# A minibinder against a HIT domain-containing protein from Granulosicoccus

Target sequence: MSIHPRILADTLEVCTTTSAHIRLMNDSRWPWLILLPVQDGIEELHDLTHQQRDGFMADVNQVSRVVQQVTSCKSVNVAMLGNVVAQLHCHVVARDEGDPNWPAPVWGFGSSVAYGAKPAETLMRAVIKSFR

Starting binder: MEETPEELAREGEERVSFFRFDMEQMFKLNPPTPENPENYTDKAYRQLLGIKKDFPDDPEIQKKAEELFREVLAKLRQ

A model of the two together, with the target as the first chain:
């Protein structure tokens, strides 16, 4: 199954588990991961079977834990918003008081700031390690 | 084969480097005001504690994280 072109354009590849493709938003303003189910044709959370959904959400939970461990963020936001990209994808975003646009959501705010290689690699390696 | 001593040391260096990057980004994107210094000190302190928790047997990494925390405090005094 292919990942939607807009997601591919906006993200860096991290890994693929049995349940999810995991990607890093190429926007260093917030530590921000995206998970997509590995199954074809999934647009809504309820399109997954019970077992598929359990596996997918377990991966969301693991990414949330790892993101908070690495960033020491105050809060992790988890959301699925399908208005622009219909393919189901889950955002996991580290949030802190004083980050850009705090306390409002990150969607639609300003322009992305691409990562340098080292900080992106640190986040990606921590996520990959958590699934070994 | 999980963590060799060399891998753990490298991971510690990466965590300190990420701590520096994260604080520099925060200062750059949202410069502190007189009313919000706690946003920066609270974040930096959580990073320091996280590194001490994750690398308890690496005093060099802990010292580097402590120094970075003090740099944040010094920068806020300006």
């Amino acid at each position: 199954m292919s990942i939607h072109p807009r997601i591919l354009a906006d993200t860096l590849e991290v890994c693929t588990t049995t349940s999810a493709h995991i990607r890093l938003m190429n926007d260093s303003r917030w530590p921000w991961l995206i998970l997509l189910p590995v199954q074809d044709g999934i647009e809504e959370l309820h399109d997954l079977t019970h077992q598929q959904r359990d596996g997918f959400m377990a991966d969301v939970n693991q990414v949330s834990r790892v993101v908070q461990q690495v960033t020491s963020c105050k809060s992790v936001n988890v959301a699925m918003l399908g208005n622009v990209v219909a393919q189901l994808h889950c955002h996991v975003v580290a949030r802190d008081e004083g980050d850009p646009n705090w306390p409002a959501p990150v969607w639609g705010f300003g322009s992305s700031v691409a990562y340098g290689a080292k900080p992106a690699e640190t986040l990606m390696r921590a996520v990959i390690k958590s699934f070994r | 084969m999980e963590e060799t001593p060399e891998e753990l040391a490298r991971e510690g260096e990466e965590r300190v480097s990420f701590f520096r990057f994260d604080m520099e980004q925060m200062f750059k994107l949202n410069p502190p005001t007189p009313e919000n210094p706690e946003n920066y000190t609270d974040k930096a302190y959580r990073q320091l504690l996280g590194i001490k928790k994750d690398f308890p047997d690496d005093p060099e990494i802990q010292k580097k994280a402590e120094e970075l925390f003090r740099e944040v405090l010094a920068k806020l005094r300006q």

All structures and outcomes here were computed, and none has been confirmed by experiment.

## The aromatic face of helix 1

Step 1 made E14Y, F18N and F21L in the binder's first helix and scored far below the starting design. Originally, E14 formed a salt bridge with the target's R125, F18 lay against its V70, T71, P119, T122 and L123, and F21 met its Y115 and P119. The variant could not be placed reliably, so its contacts were unknown.

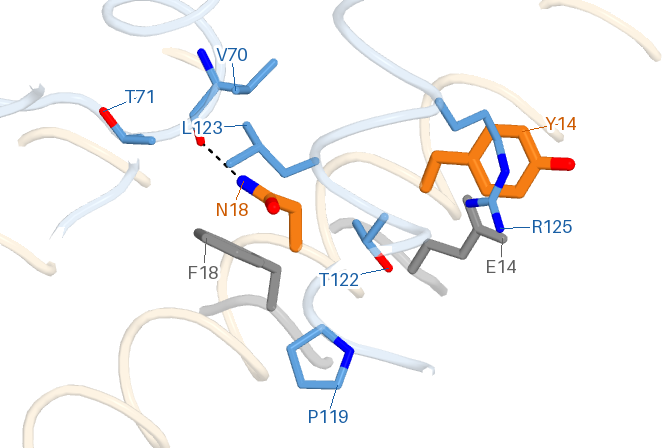
F18N and E14Y near the target's V70, L123 and R125, with old side chains gray, new ones orange and target residues blue. Dashes in these pictures mark polar contacts in a single prediction; the text follows the consensus of the predictions, so the two can differ.

Step 2 combined F18V with N30H in a loop and N39K in helix 2, and was predicted to diminish binding greatly. Valine reached only the target's V70 and T122, probably too little of this largely nonpolar patch. H30 lacked the asparagine's hydrogen bonds to the target backbone at G98 and D99, while K39 rested against target E97 and G98.

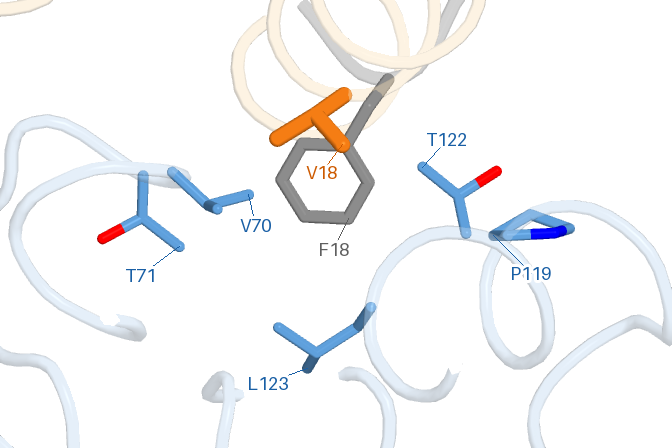
F18V beside the target's V70, T71, P119, T122 and L123.

With R15Q and F21Y in helix 1 and D54S in helix 2, step 3 had weaker predicted binding. Y21 kept the target's P119 but lost Y115, and S54 gave up the aspartate's hydrogen bond to target Q69. Q15 bonded to the target backbone at V70, whereas arginine had bonded at Q69 and leaned on V70.

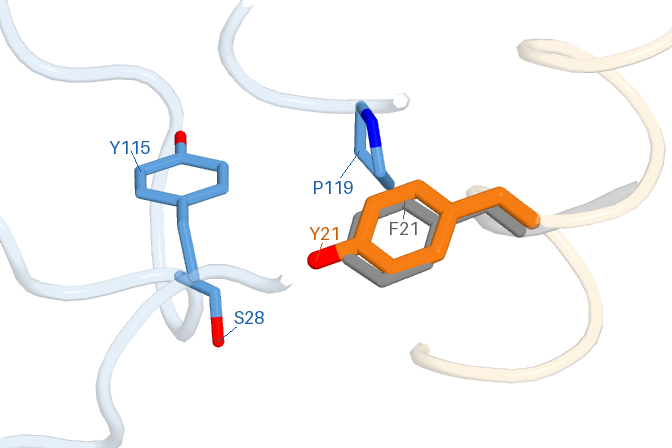
F21Y with the target's S28, Y115 and P119.

Step 4, carrying E11R and F21L in helix 1 along with N39G, was much less likely to bind, by the model. A salt bridge to the target's K129 became a close approach of like charges, a plausible penalty. Leucine also missed the target's Y115, and glycine hardly met its E97.

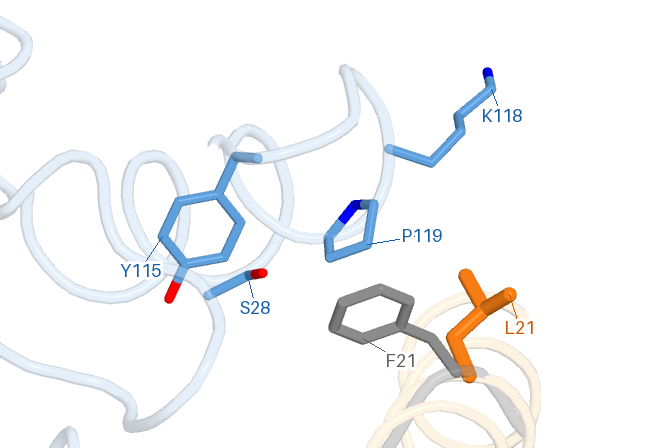
F21L near the target's S28, Y115, K118 and P119.

## The polar contacts

Step 5 placed E14T, D22E and Q25E along helix 1 and scored below the working design, still the starting sequence. T14 touched the target's T122 but, being neutral, could not form the salt bridge with R125. E25 lost the hydrogen bond to target S28, and the longer E22 settled against target T71.

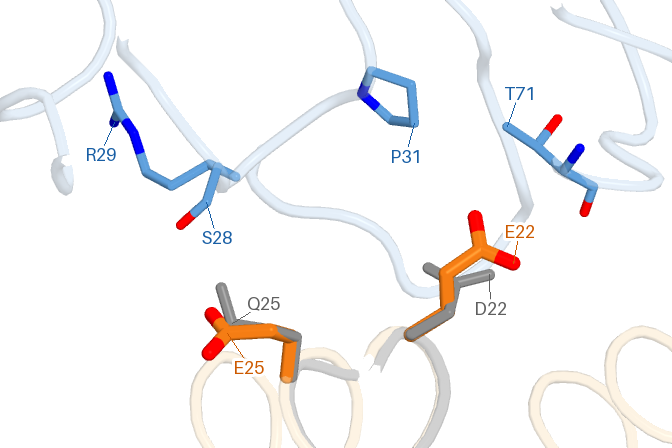
Q25E and D22E with the target's S28, R29, P31 and T71.

In step 6, E3D in the N-terminal loop, E14R and K43A in helix 2 gave much weaker predicted binding. D3 preserved a salt bridge to the target's K129, but R14 set a positive charge beside its R125. A43 lost both the lysine's salt bridge to target D96 and its hydrogen bond to the backbone of target T71. Either disrupted charge pair could have been costly.

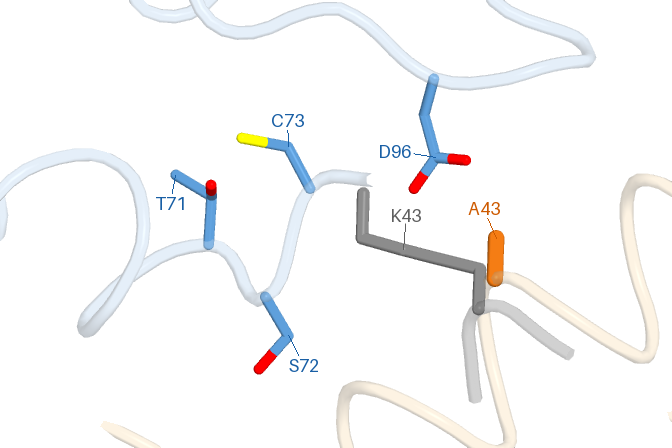
K43A beside the target's T71, S72, C73 and D96.

Step 7 made E14D, F18Y and L29A in helix 1 and scored about level with the working design, so it was not kept. Tyrosine covered the same patch as phenylalanine, and the shorter D14 paired with both K118 and R125 of the target. A29 retained target P100 but lost R29, and the binder's N30 lost its hydrogen bonds to the target backbone. Gains and losses may have cancelled.

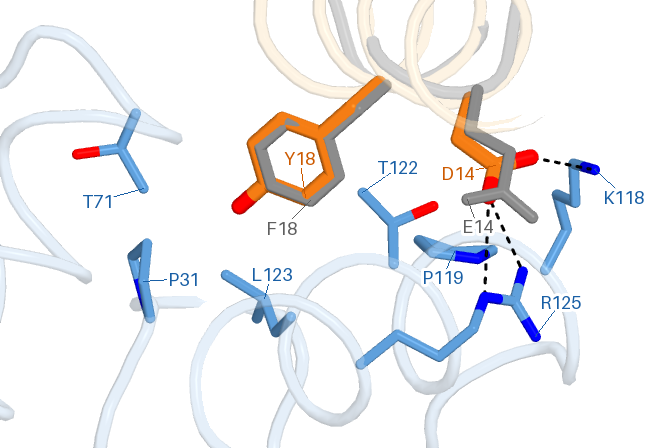
F18Y and E14D with the target's T71, K118, P119, L123 and R125.

## Helix 1 and the target's S28 loop

Step 8 introduced E3S, F21W and D22H, was predicted to boost binding, and became the working design. The larger W21 kept the target's Y115 and P119 and extended to S28, which may explain the gain, although it was never tested alone. S3 replaced the salt bridge to target K129 with a hydrogen bond, and H22 only grazed target P31 and T71. The binder's M26 and Q47 lost contacts.

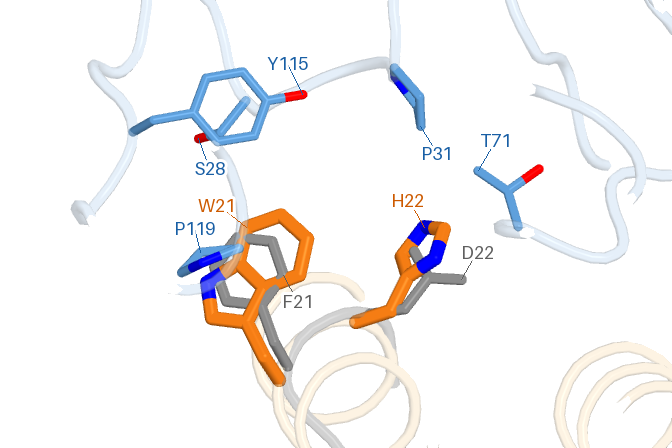
F21W and D22H among the target's S28, P31, T71, Y115 and P119.

Step 9 tried E14K, F18W and N39D and scored far below the new working design. The model found no dependable arrangement for the complex. On chemical grounds, K14 would face the target's positive R125 and D39 its negative E97, while tryptophan might fit the phenylalanine's site poorly.

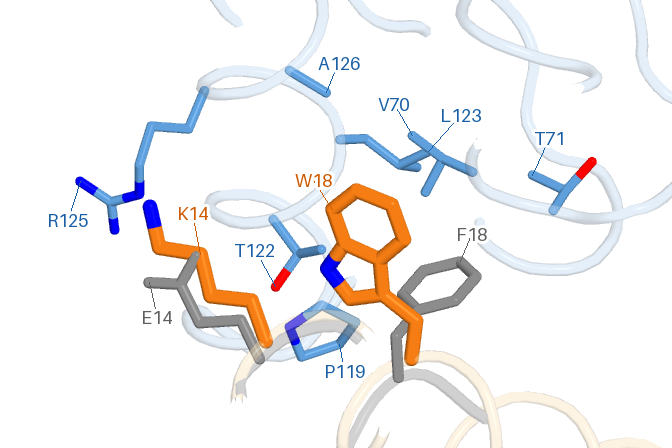
F18W and E14K laid onto the earlier design's pose, near the target's V70, L123 and R125.

F18M, H22N and D54L made step 10 far less likely to bind, by the model. Methionine held only P119 and T122 of the target's patch, suggesting that a flexible chain was a poor substitute for a flat ring. L54 still touched target Q69 but could not hydrogen-bond through its side chain, and N22 merely brushed target T71.

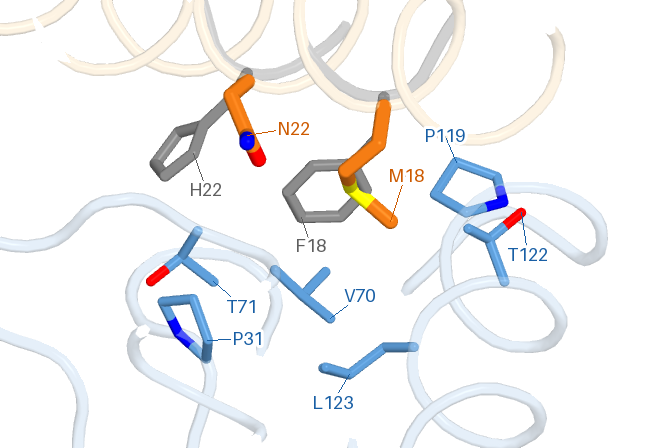
F18M and H22N with the target's P31, V70, T71, P119 and T122.

Step 11 put R15E, Q25M and L29M into helix 1, and predicted binding was much weaker. The replaced residues had engaged the target's Q69 and V70, S28, and R29, respectively. With the variant's position uncertain, contacts could not explain the result.

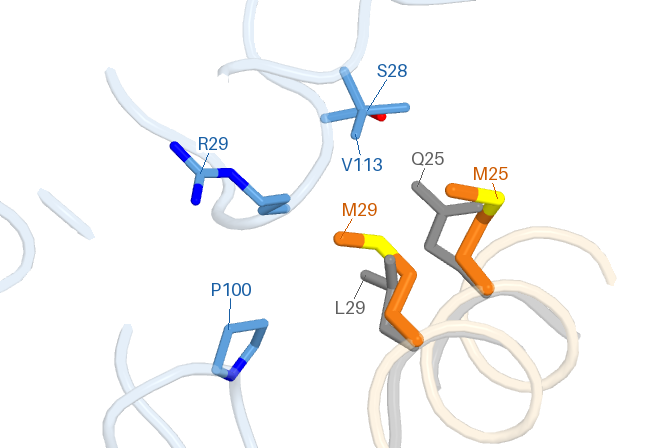
L29M and Q25M near the target's S28, R29, P100 and V113.

For step 12, W21H, L29Y and K43S were predicted to diminish binding sharply. The smaller H21 lost the target's S28 and Y115, keeping only P119. S43 hydrogen-bonded to target D96 but lacked the lysine's charge and its reach to the target backbone at T71 and S72. Y29 lay against target R29 and P100, evidently without offsetting the losses.

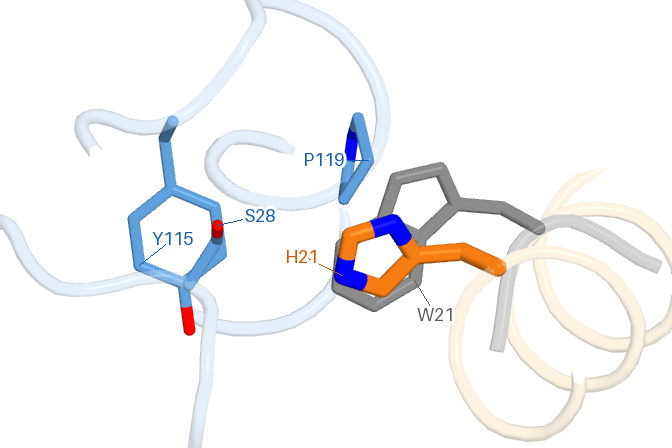
W21H beside the target's S28, Y115 and P119.

## The N-terminus and helix 2

Step 13 combined M1S and E2P at the N-terminus with P37V in helix 2. It scored above the working design and replaced it. Residue 1 only skimmed the target's K129 and R132 before and after, and residues 2 and 37 made no lasting contact. The binder's H22 moved against target P31, but the contacts offered no clear explanation.

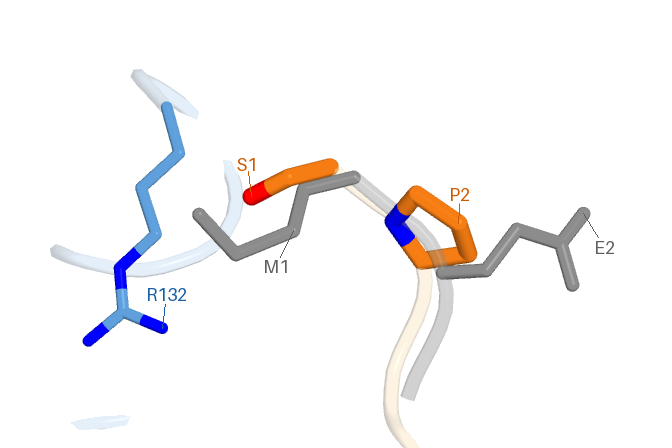
M1S and E2P near the target's R132.

Step 14, with S1M, N39P and K43V, was less likely to bind, by the model. V43 still touched the target's D96 but offered neither a salt bridge nor a hydrogen bond to the backbone of target T71, probably the main loss. P39 stayed against target E97, and M1 had only a glancing contact with target K129.

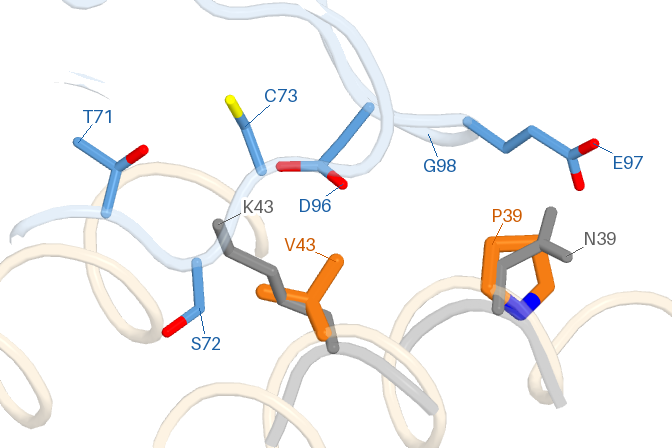
K43V and N39P with the target's T71, S72, D96 and E97.

## The target's K118 and R125

Step 15 made E14R, F18W and D54E and had weaker predicted binding. R14 again put like charges together at the target's R125. W18 gained target P31 but lost V70, and the longer E54 touched target Q69 without the hydrogen bond. Each change could have contributed.

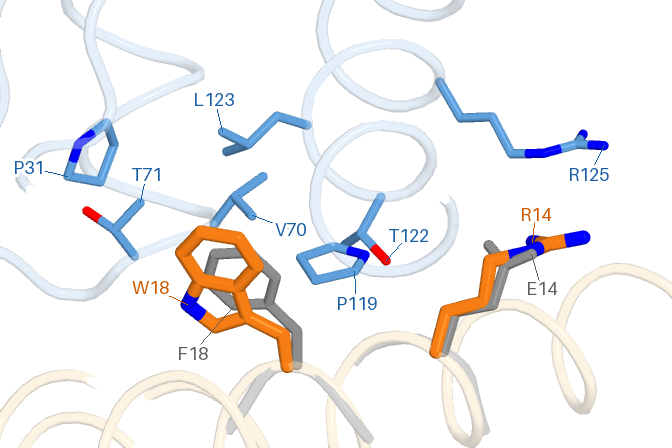
F18W and E14R among the target's P31, V70, L123 and R125.

A9K and E14D in helix 1, with Q47M in helix 2, made step 16 more likely to bind, by the model, and all three were carried forward. D14 bridged the target's K118 as well as R125, and M47 lay against target T71, which glutamine had hardly reached. K9 stayed clear of the target, as alanine had. The extra salt bridge plausibly helped, but E14D had also appeared in the level step 7, so it could not take sole credit.

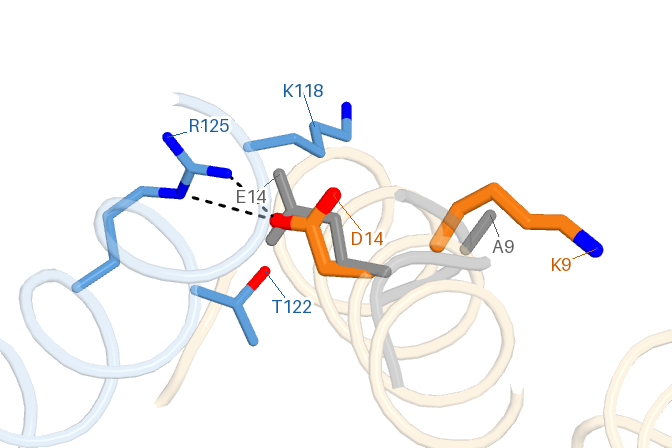
E14D and A9K with the target's K118, T122 and R125.

## The target's S72, D96 and R132

Step 17 applied E7A and D14E in helix 1 and R46P in helix 2, and scored far below the working design. Each mutation removed a salt bridge to the target: A7 with R132, E14 with K118, and P46 with D96. P46 kept a hydrogen bond to target S72 through its own backbone, but lost the arginine side chain's bond to it and may have strained the helix.

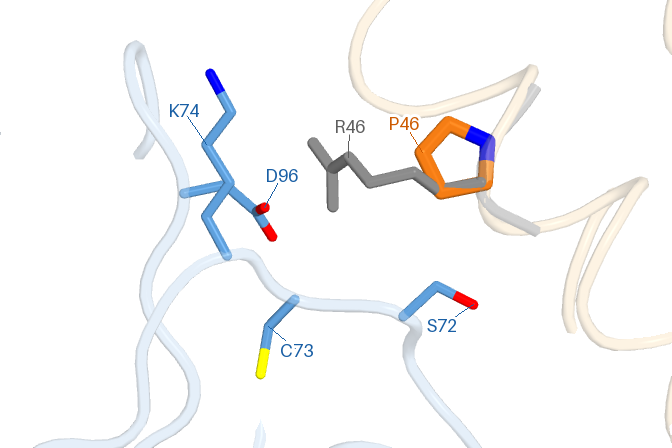
R46P beside the target's S72, C73, K74 and D96.

In step 18, S3Q, R15H and R46K were predicted to diminish binding. Although still positive, K46 lost the salt bridge to the target's D96 and the side-chain hydrogen bond to S72, suggesting that arginine's length and shape mattered. H15 no longer bonded to the backbone of target Q69, while Q3 preserved the hydrogen bond to target K129.

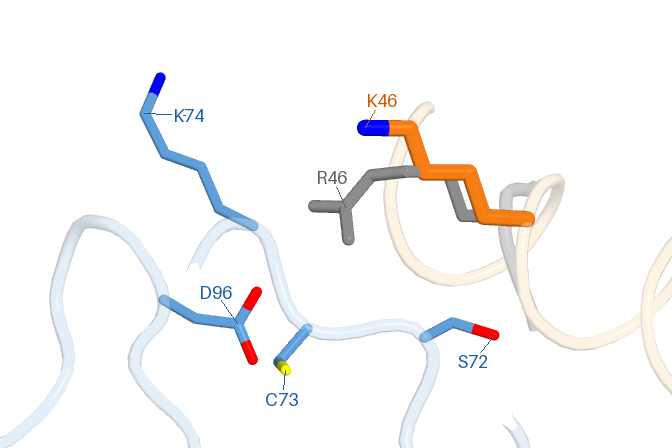
R46K with the target's S72, C73, K74 and D96.

## The whole interface

The best design came from step 16 and included the mutations of steps 8 and 13. It scored far above the starting design, and its interface was predicted with confidence.

Final binder: SPSTPEELKREGEDRVSFFRWHMEQMFKLNPPTPENVENYTDKAYRMLLGIKKDFPDDPEIQKKAEELFREVLAKLRQ

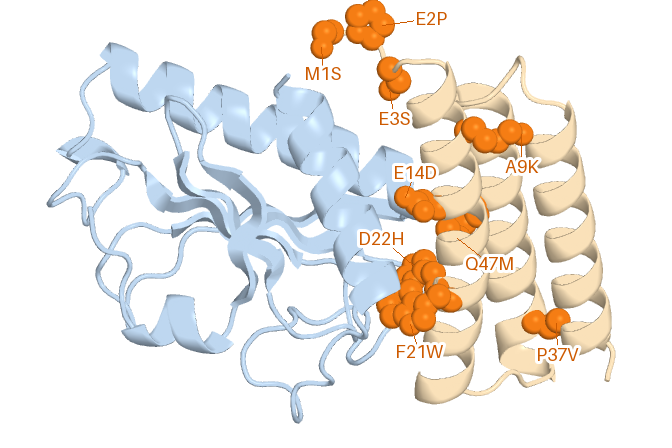
The final complex, with the target pale blue, the binder pale orange and side chains that differ from the start as orange spheres.

Because mutations always came in groups, the preferences at individual positions were inferences. The predictions favored an aromatic core on the binder's first helix. Position 18 suited phenylalanine, and possibly tyrosine, over the target's V70, T71, P119, T122 and L123. Position 21 suited tryptophan, spanning the target's S28, Y115 and P119.

Around this core, the model favored complementary charges: binder E7, E11 and D14 facing the target's R132, K129 and K118/R125, and binder K43 and R46 facing its D96 while bonding to its backbone at T71 and S72. The best design also kept hydrogen bonds from binder R15 and D54 to target Q69 and from Q25 to target S28, with M47 against target T71.

The predictions argued against positive residues at binder positions 11 and 14, non-aromatic residues or tryptophan at 18, smaller side chains at 21, and giving up the long, positive side chains of K43 and R46.